Design review of a minibinder against an Actinomycetes cupin domain

An exposed isoleucine on a strand marks this site on the target, a cupin domain from Actinomycetes. Around it lie leucines, a histidine and loops bearing proline, glycine and charged side chains. The binder is a helical minibinder of 71 residues. Every structure and every effect on binding described here is computed, and none is measured.

Target sequence: MTPMDPVTRELLLTAPVEPLTVDRIEVRRITMAPGTAPGAHTHNGPVVGTVLEGSVLVQVGDEEPRILRAGDPFYEPADVPVPHFDALEDGVVFLACFPLPPGQDAELTMLP

Starting binder sequence: DKELEEIFNQVISEWTKRGVKFTDSHKTGIYLLALSYKKEGKSFDETVDALDKYVKALIKDGLAEYNGANQ

Here is the predicted structure of the unmutated complex.
Amino acid sequence: MTPMDPVTRELLLTAPVEPLTVDRIEVRRITMAPGTAPGAHTHNGPVVGTVLEGSVLVQVGDEEPRILRAGDPFYEPADVPVPHFDALEDGVVFLACFPLPPGQDAELTMLP
Amino acid sequence: DKELEEIFNQVISEWTKRGVKFTDSHKTGIYLLALSYKKEGKSFDETVDALDKYVKALIKDGLAEYNGANQ
Repeated sequence: MTPMDPVTRELLLTAPVEPLTVDRIEVRRITMAPGTAPGAHTHNGPVVGTVLEGSVLVQVGDEEPRILRAGDPFYEPADVPVPHFDALEDGVVFLACFPLPPGQDAELTMLP
Repeated sequence: DKELEEIFNQVISEWTKRGVKFTDSHKTGIYLLALSYKKEGKSFDETVDALDKYVKALIKDGLAEYNGANQ
């Protein structure tokens, strides 16, 4: 009896990053209450993540905005403005992964 | 897109009449959200309904000023 293959793999996102020396990766589960709209920001490093629950309006740089829902991945390049990361009426819970160089903490900078 | 502008203006006008004060950031977010819903195939009315829920969420979490005493 041949077992059925229990593993399915689907590529969801390829994040093109500049070469980076990384000695650790931080993973955070972040919860934003419904309607949270923190404003435009940048990160000092690349961020990749995925939505776990709820929904969020995301705009990276000048790209068209997208509504992300559970299972949808996202990529925020280092030092690129993110004008919108806005939790919608159900809020959002997401994982964010921060590859970090030696001695560097993940930092978010708000834009005017 | 005249339909997008009509949806946006209707939602902003209605909630402003109810006493909500929107920042420029709120308005930009509502406009982009309307655009995104339309691209997903929502009708005019479906988009207005979704935006109304979003505005209610902004008010509930204290992210948009609302003066219910003027009802």

In the starting model, L33, S36, Y37 and E40 of the binder's helix 2 surround that isoleucine, target I67. Binder L32 rests on target P65 and H84, while binder K39 and E40 form salt bridges with target E64 and R69, respectively. Helix 3 and the loop after it cover target P34, G35, T36, L88 and E89. Each round mutates the incumbent, meaning the best binder so far, and is judged against it.

Round 1. The predicted outcome of D61I is a large gain in binding. On helix 3, the aspartate lies against target P34, whereas the isoleucine settles on target G35, which binder L63 stops touching. Proline and glycine offer no charge to pair with a carboxylate, so removing the acid may matter as much as adding a nonpolar side chain. This variant becomes the incumbent.

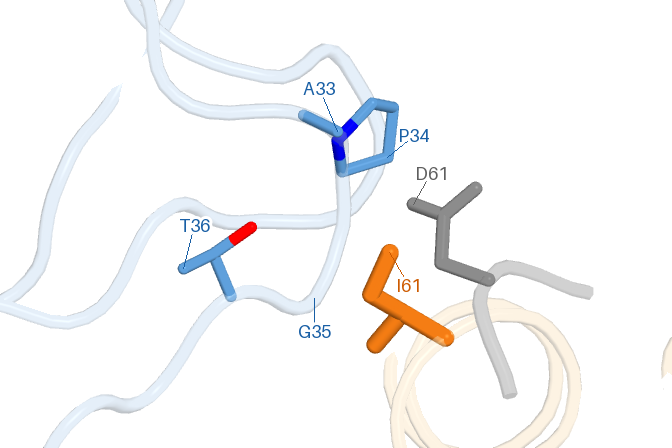
D61I beside target P34, G35 and T36, with the old side chain in gray, the new one in orange and target residues in blue. Throughout, dashed lines are the polar contacts of just the one model drawn; the text follows the consensus of the predictions, so the two can differ.

Round 2. Per the model, binding after L33R/Y37N moves sharply downward. In the incumbent, both helix 2 residues touch target I67, and L33 also reaches target L88. The variant cannot be placed reliably, so its contacts are unknown. A charge over this nonpolar patch is a plausible cause, although the paired mutations cannot be judged separately. Both are dropped.

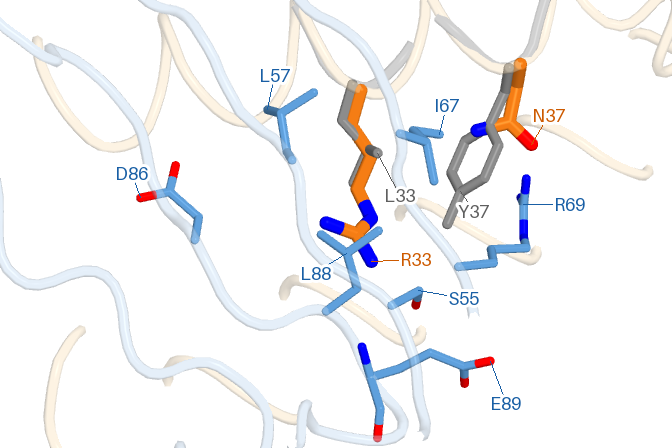
L33R/Y37N laid onto the earlier design's pose, near target L57, I67, R69 and L88.

Round 3. With A50K, binding is expected to increase. The alanine on helix 3 has no lasting contact with the target, while the lysine reaches target E89 and forms a salt bridge. Its length and positive charge probably help this version of the binder by engaging an acid that alanine cannot reach. A50K is carried forward.

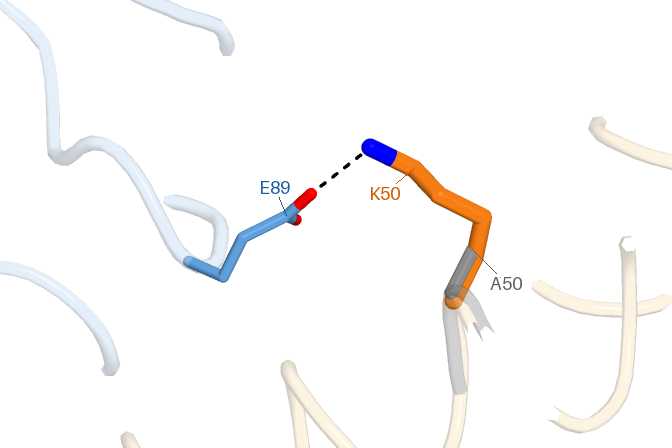
A50K with target E89.

Round 4. E40D/L58F leaves the binder's modelled hold on the target much looser. The shorter acid at binder position 40 retains the salt bridge to target R69. On helix 3, F58 only grazes target G35, where the leucine sits snugly, and binder Y54 now meets that glycine. Poorer bridge geometry or an ill-fitting ring could be responsible, and this round does not distinguish them. The incumbent stays.

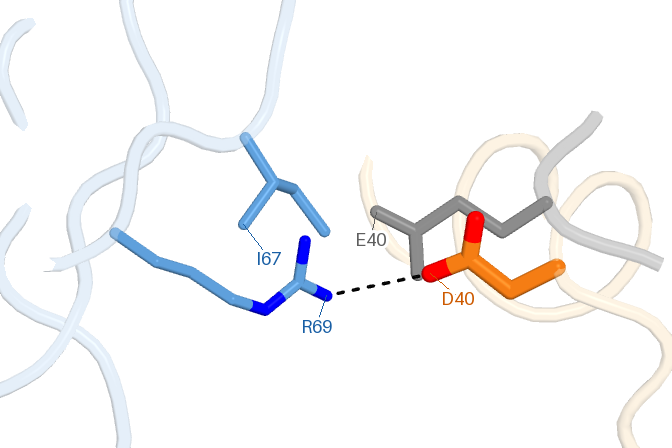
E40D with target I67 and R69.

Round 5. Swapped into the incumbent, L33K severely impairs predicted binding. The leucine sits among target L57, I67 and L88, and with lysine the model finds no dependable arrangement of the complex. This single mutation isolates position 33 and agrees with round 2. The likely lesson is that a charged group pays heavily to leave water for a patch that offers it no partner. L33 is retained.

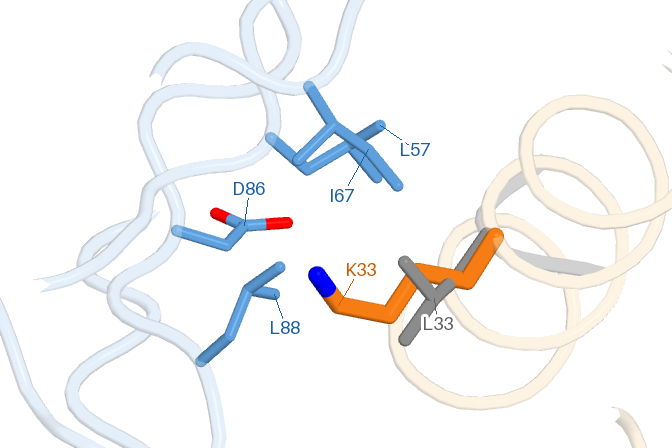
L33K laid onto the earlier design's pose, among target L57, I67, D86 and L88.

Round 6. The computed outcome of E40N is a large loss of binding. The glutamate pairs with target R69, a salt bridge that a neutral amide cannot make, and the variant's position on the target is uncertain. Since the aspartate variant of round 4 keeps both the bridge and a defined pose, negative charge here appears to help seat helix 2. E40 stays.

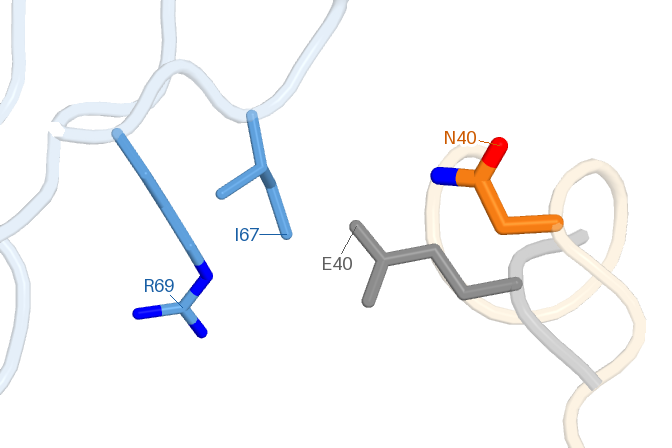
E40N with target I67 and R69.

Round 7. After L32Q, modelled binding moves steeply downward. The leucine on helix 2 lies against the rings of target P65 and H84, while the glutamine variant yields no trustworthy pose. Glutamine is of broadly similar size but ends in a polar amide, which suggests that this spot depends on nonpolar surface. The mutation is discarded.

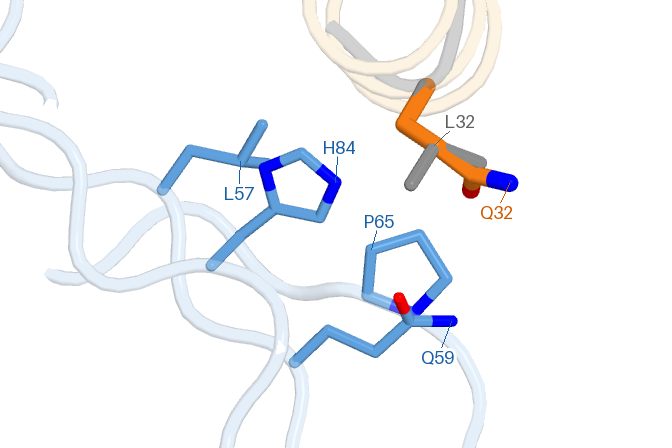
L32Q laid onto the earlier design's pose, near target L57, Q59, P65 and H84.

Round 8. With A57L, binding is expected to decrease greatly. The alanine on helix 3 touches target P34, and the leucine extends to target G35 and E89 as well. Elsewhere, binder L35 picks up target P65, but binder K53 loses target E89 and binder L58 loses target G35. The added bulk may push its neighbours off the surface, so a side chain can touch more and still weaken the predicted interface. A57 is kept.

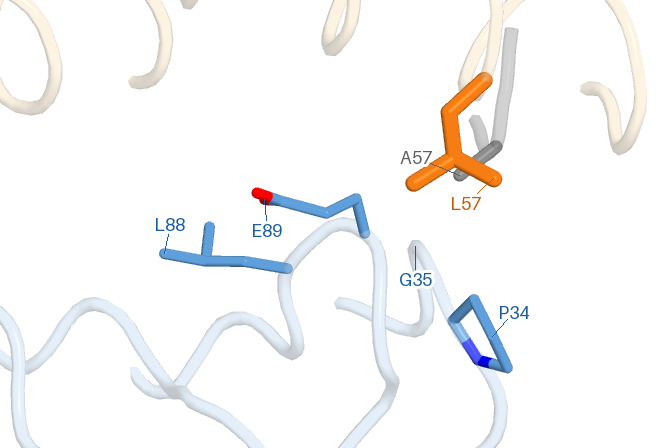
A57L with target P34, G35, L88 and E89.

Round 9. K50N leaves the predicted hold far looser. The lysine's salt bridge to target E89 disappears, and the asparagine makes no persistent contact, although binder A57 now touches that glutamate. Losing the charge pair is the simplest reading for this incumbent, but the contacts do not fully explain the size of the drop. K50 remains.

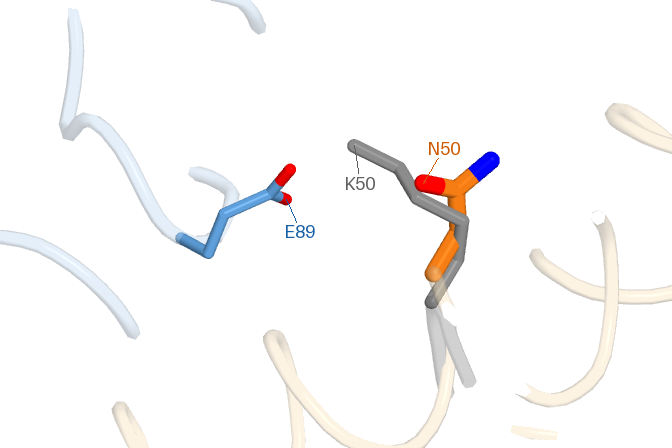
K50N with target E89.

Round 10. Introducing L32F/L33R badly impairs binding in the model. In the incumbent, L32 covers target P65 and H84, and L33 covers target L57, I67 and L88. The variant has no reliable placement. Given round 5, the charge at position 33 could account for the result, leaving the effect of phenylalanine at position 32 unknown. Neither mutation is kept.

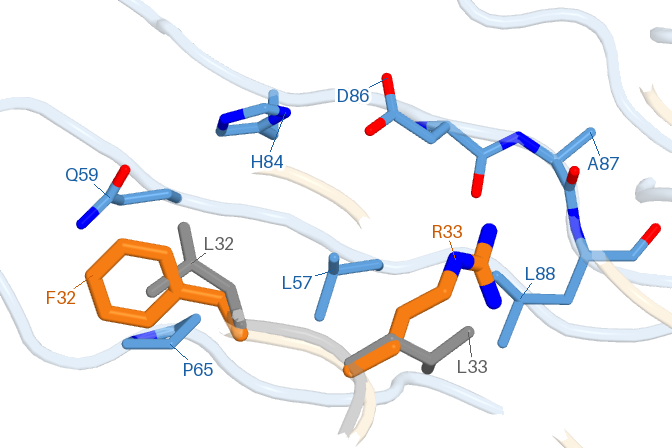
L32F/L33R laid onto the earlier design's pose, near target L57, P65, H84 and L88.

Round 11. The predicted outcome of S36V is a gain in binding. The serine on helix 2 touches only target I67, whereas the valine spreads along target P65, R66 and I67. Replacing a small polar group with a compact, branched hydrocarbon probably fills the space over this stretch more completely. S36V joins the incumbent.

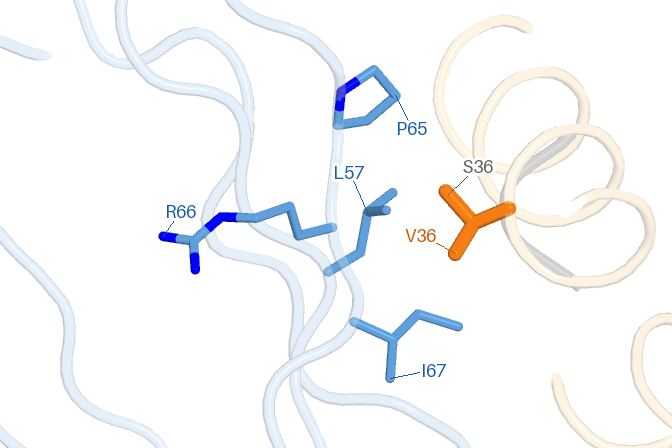
S36V with target L57, P65, R66 and I67.

Round 12. Per the model, binding after G29R/I61N moves upward. On helix 2, the glycine only skims target L57, H84 and D86, while the arginine lies against target A37 and D86. Binder position 61 gives up target G35 for a faint touch on target P34. Binder L32 shifts from target P65 to L57, and binder L63 regains target G35, while binder T28 and A57 lose target H84 and P34, respectively. Arginine may fill a gap beside an acidic residue, and asparagine keeps position 61 uncharged, but neither can be credited alone. Both are carried forward.

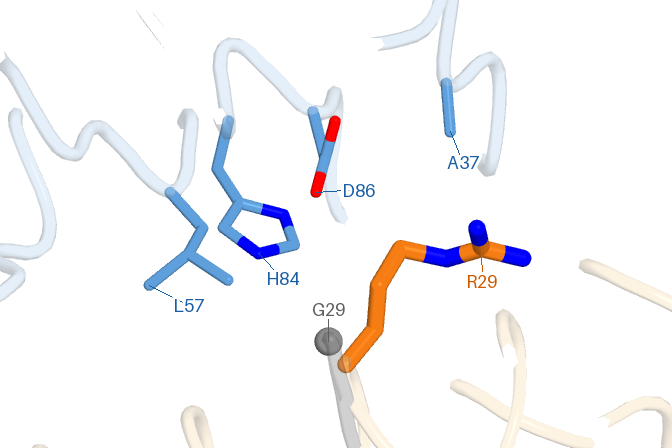
G29R with target A37, L57, H84 and D86.

Round 13. With E5Q, binding is expected to stay about level. The position lies on helix 1, and neither glutamate nor glutamine has a stable contact with the target, so removing this charge presumably matters little to the interface. The incumbent keeps E5.

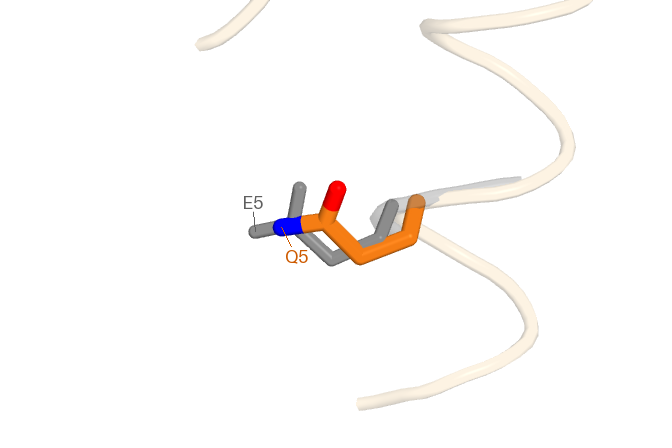
E5Q, with no target residue close enough to be drawn.

Round 14. L58E leaves the computed hold looser. The glutamate still rests on target G35, as the leucine does, and binder N61 gains a hydrogen bond to the backbone of target P34, while binder L32 loses target L57. The cost of holding a carboxylate against an uncharged loop may outweigh the new bond, a reading consistent with round 1. L58 stays.

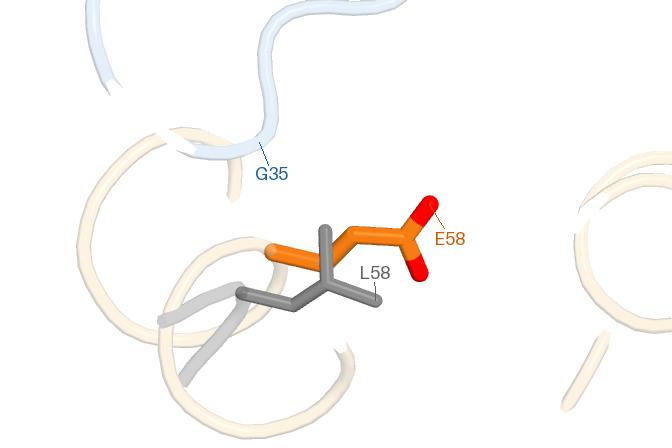
L58E with target G35.

Round 15. Swapped into the incumbent, Y37R does not appreciably alter predicted binding. Arginine keeps the tyrosine's contact with target I67, presumably through its hydrocarbon stem, but brings a positive charge near target R69. Binder K50 also gains packing against target E89. These effects may be small or may cancel, and Y37 is retained.

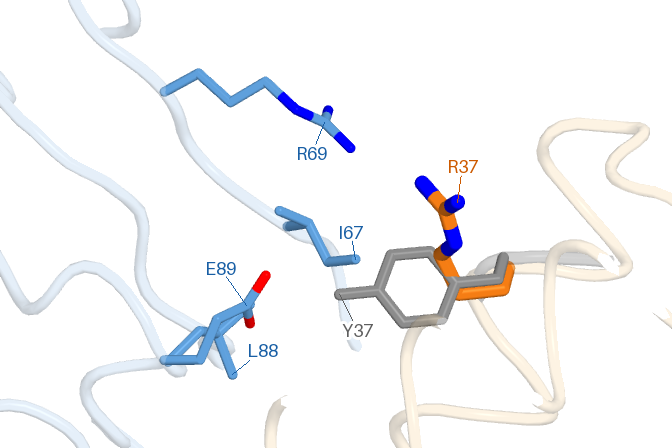
Y37R with target I67, R69, L88 and E89.

Round 16. The modelled outcome of R29N is a loss of binding. The arginine's packing against target A37 and D86 gives way to hydrogen bonds from asparagine to target H84 and D86. Such bonds often merely replace bonds to water, and the reach or charge of arginine seems to be worth more. This supports a contribution from R29 in round 12, and the arginine stays.

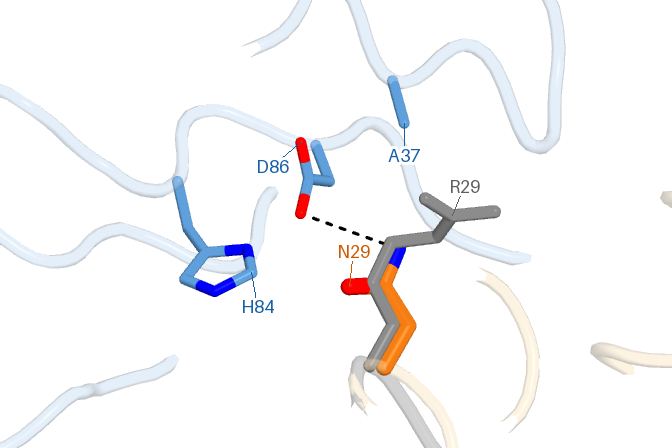
R29N with target A37, H84 and D86.

Round 17. When K50N is tried on the present incumbent, predicted binding moves neither clearly up nor down. The salt bridge to target E89 is again lost, with no regular contact from the asparagine, and binder K42 now sits near the like charge of target R69. The contrast with round 9 suggests that the intervening mutations, S36V and G29R/I61N, make the interface less dependent on this bridge. The incumbent keeps K50.

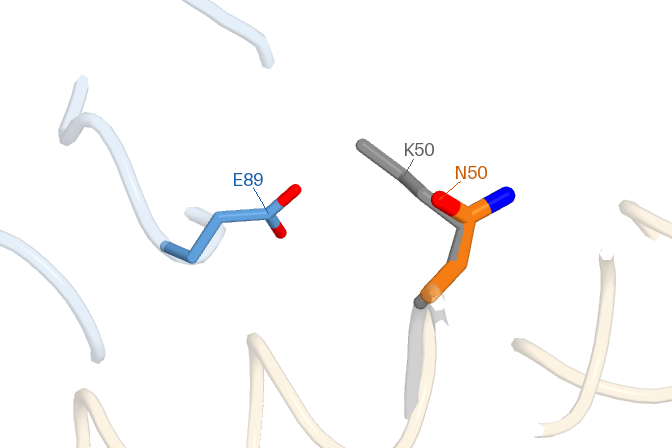
K50N beside target E89.

The best design overall is the incumbent from round 12, which differs from the start by G29R/S36V/A50K/D61N. It is predicted to bind far better than the starting binder, and its interface is modelled with confidence.

Final binder sequence: DKELEEIFNQVISEWTKRGVKFTDSHKTRIYLLALVYKKEGKSFDETVDKLDKYVKALIKNGLAEYNGANQ

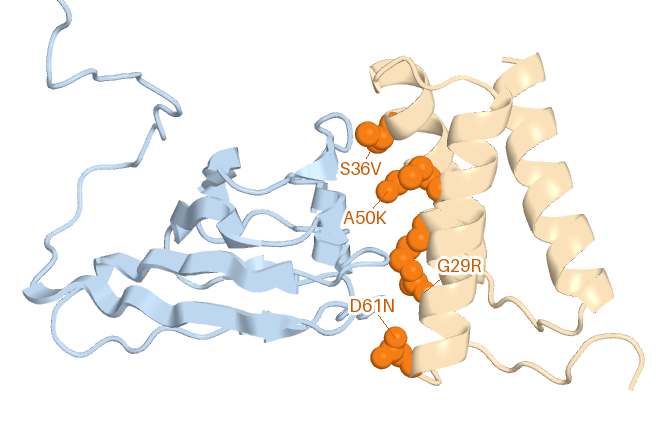
The whole final complex, with the target in pale blue, the binder in pale orange and side chains that differ from the start as orange spheres.

The predictions favor a nonpolar face on helix 2, with binder L32 against target L57 and H84, binder L33 among target L57, I67 and L88, and a compact valine at position 36 along target P65 to I67. Binder position 37 accepts either tyrosine or arginine against target I67. Around this core they favor long, charged side chains: glutamate at position 40 for target R69, arginine at 29 beside target A37 and D86, and lysine at 50 for target E89, though the value of that last pair depends on the rest of the interface. Binder K39 also pairs with target E64, and binder K53, Y54 and L63 touch target E89, L88 and G35, respectively, but these positions are untested.

On helix 3, the predictions prefer a small residue at position 57, leucine at 58 and an uncharged side chain at 61. They argue against positive charge at binder position 33, a polar amide at 32, loss of the acid at 40, added bulk at 57, and acids facing the target's loop at P34 and G35.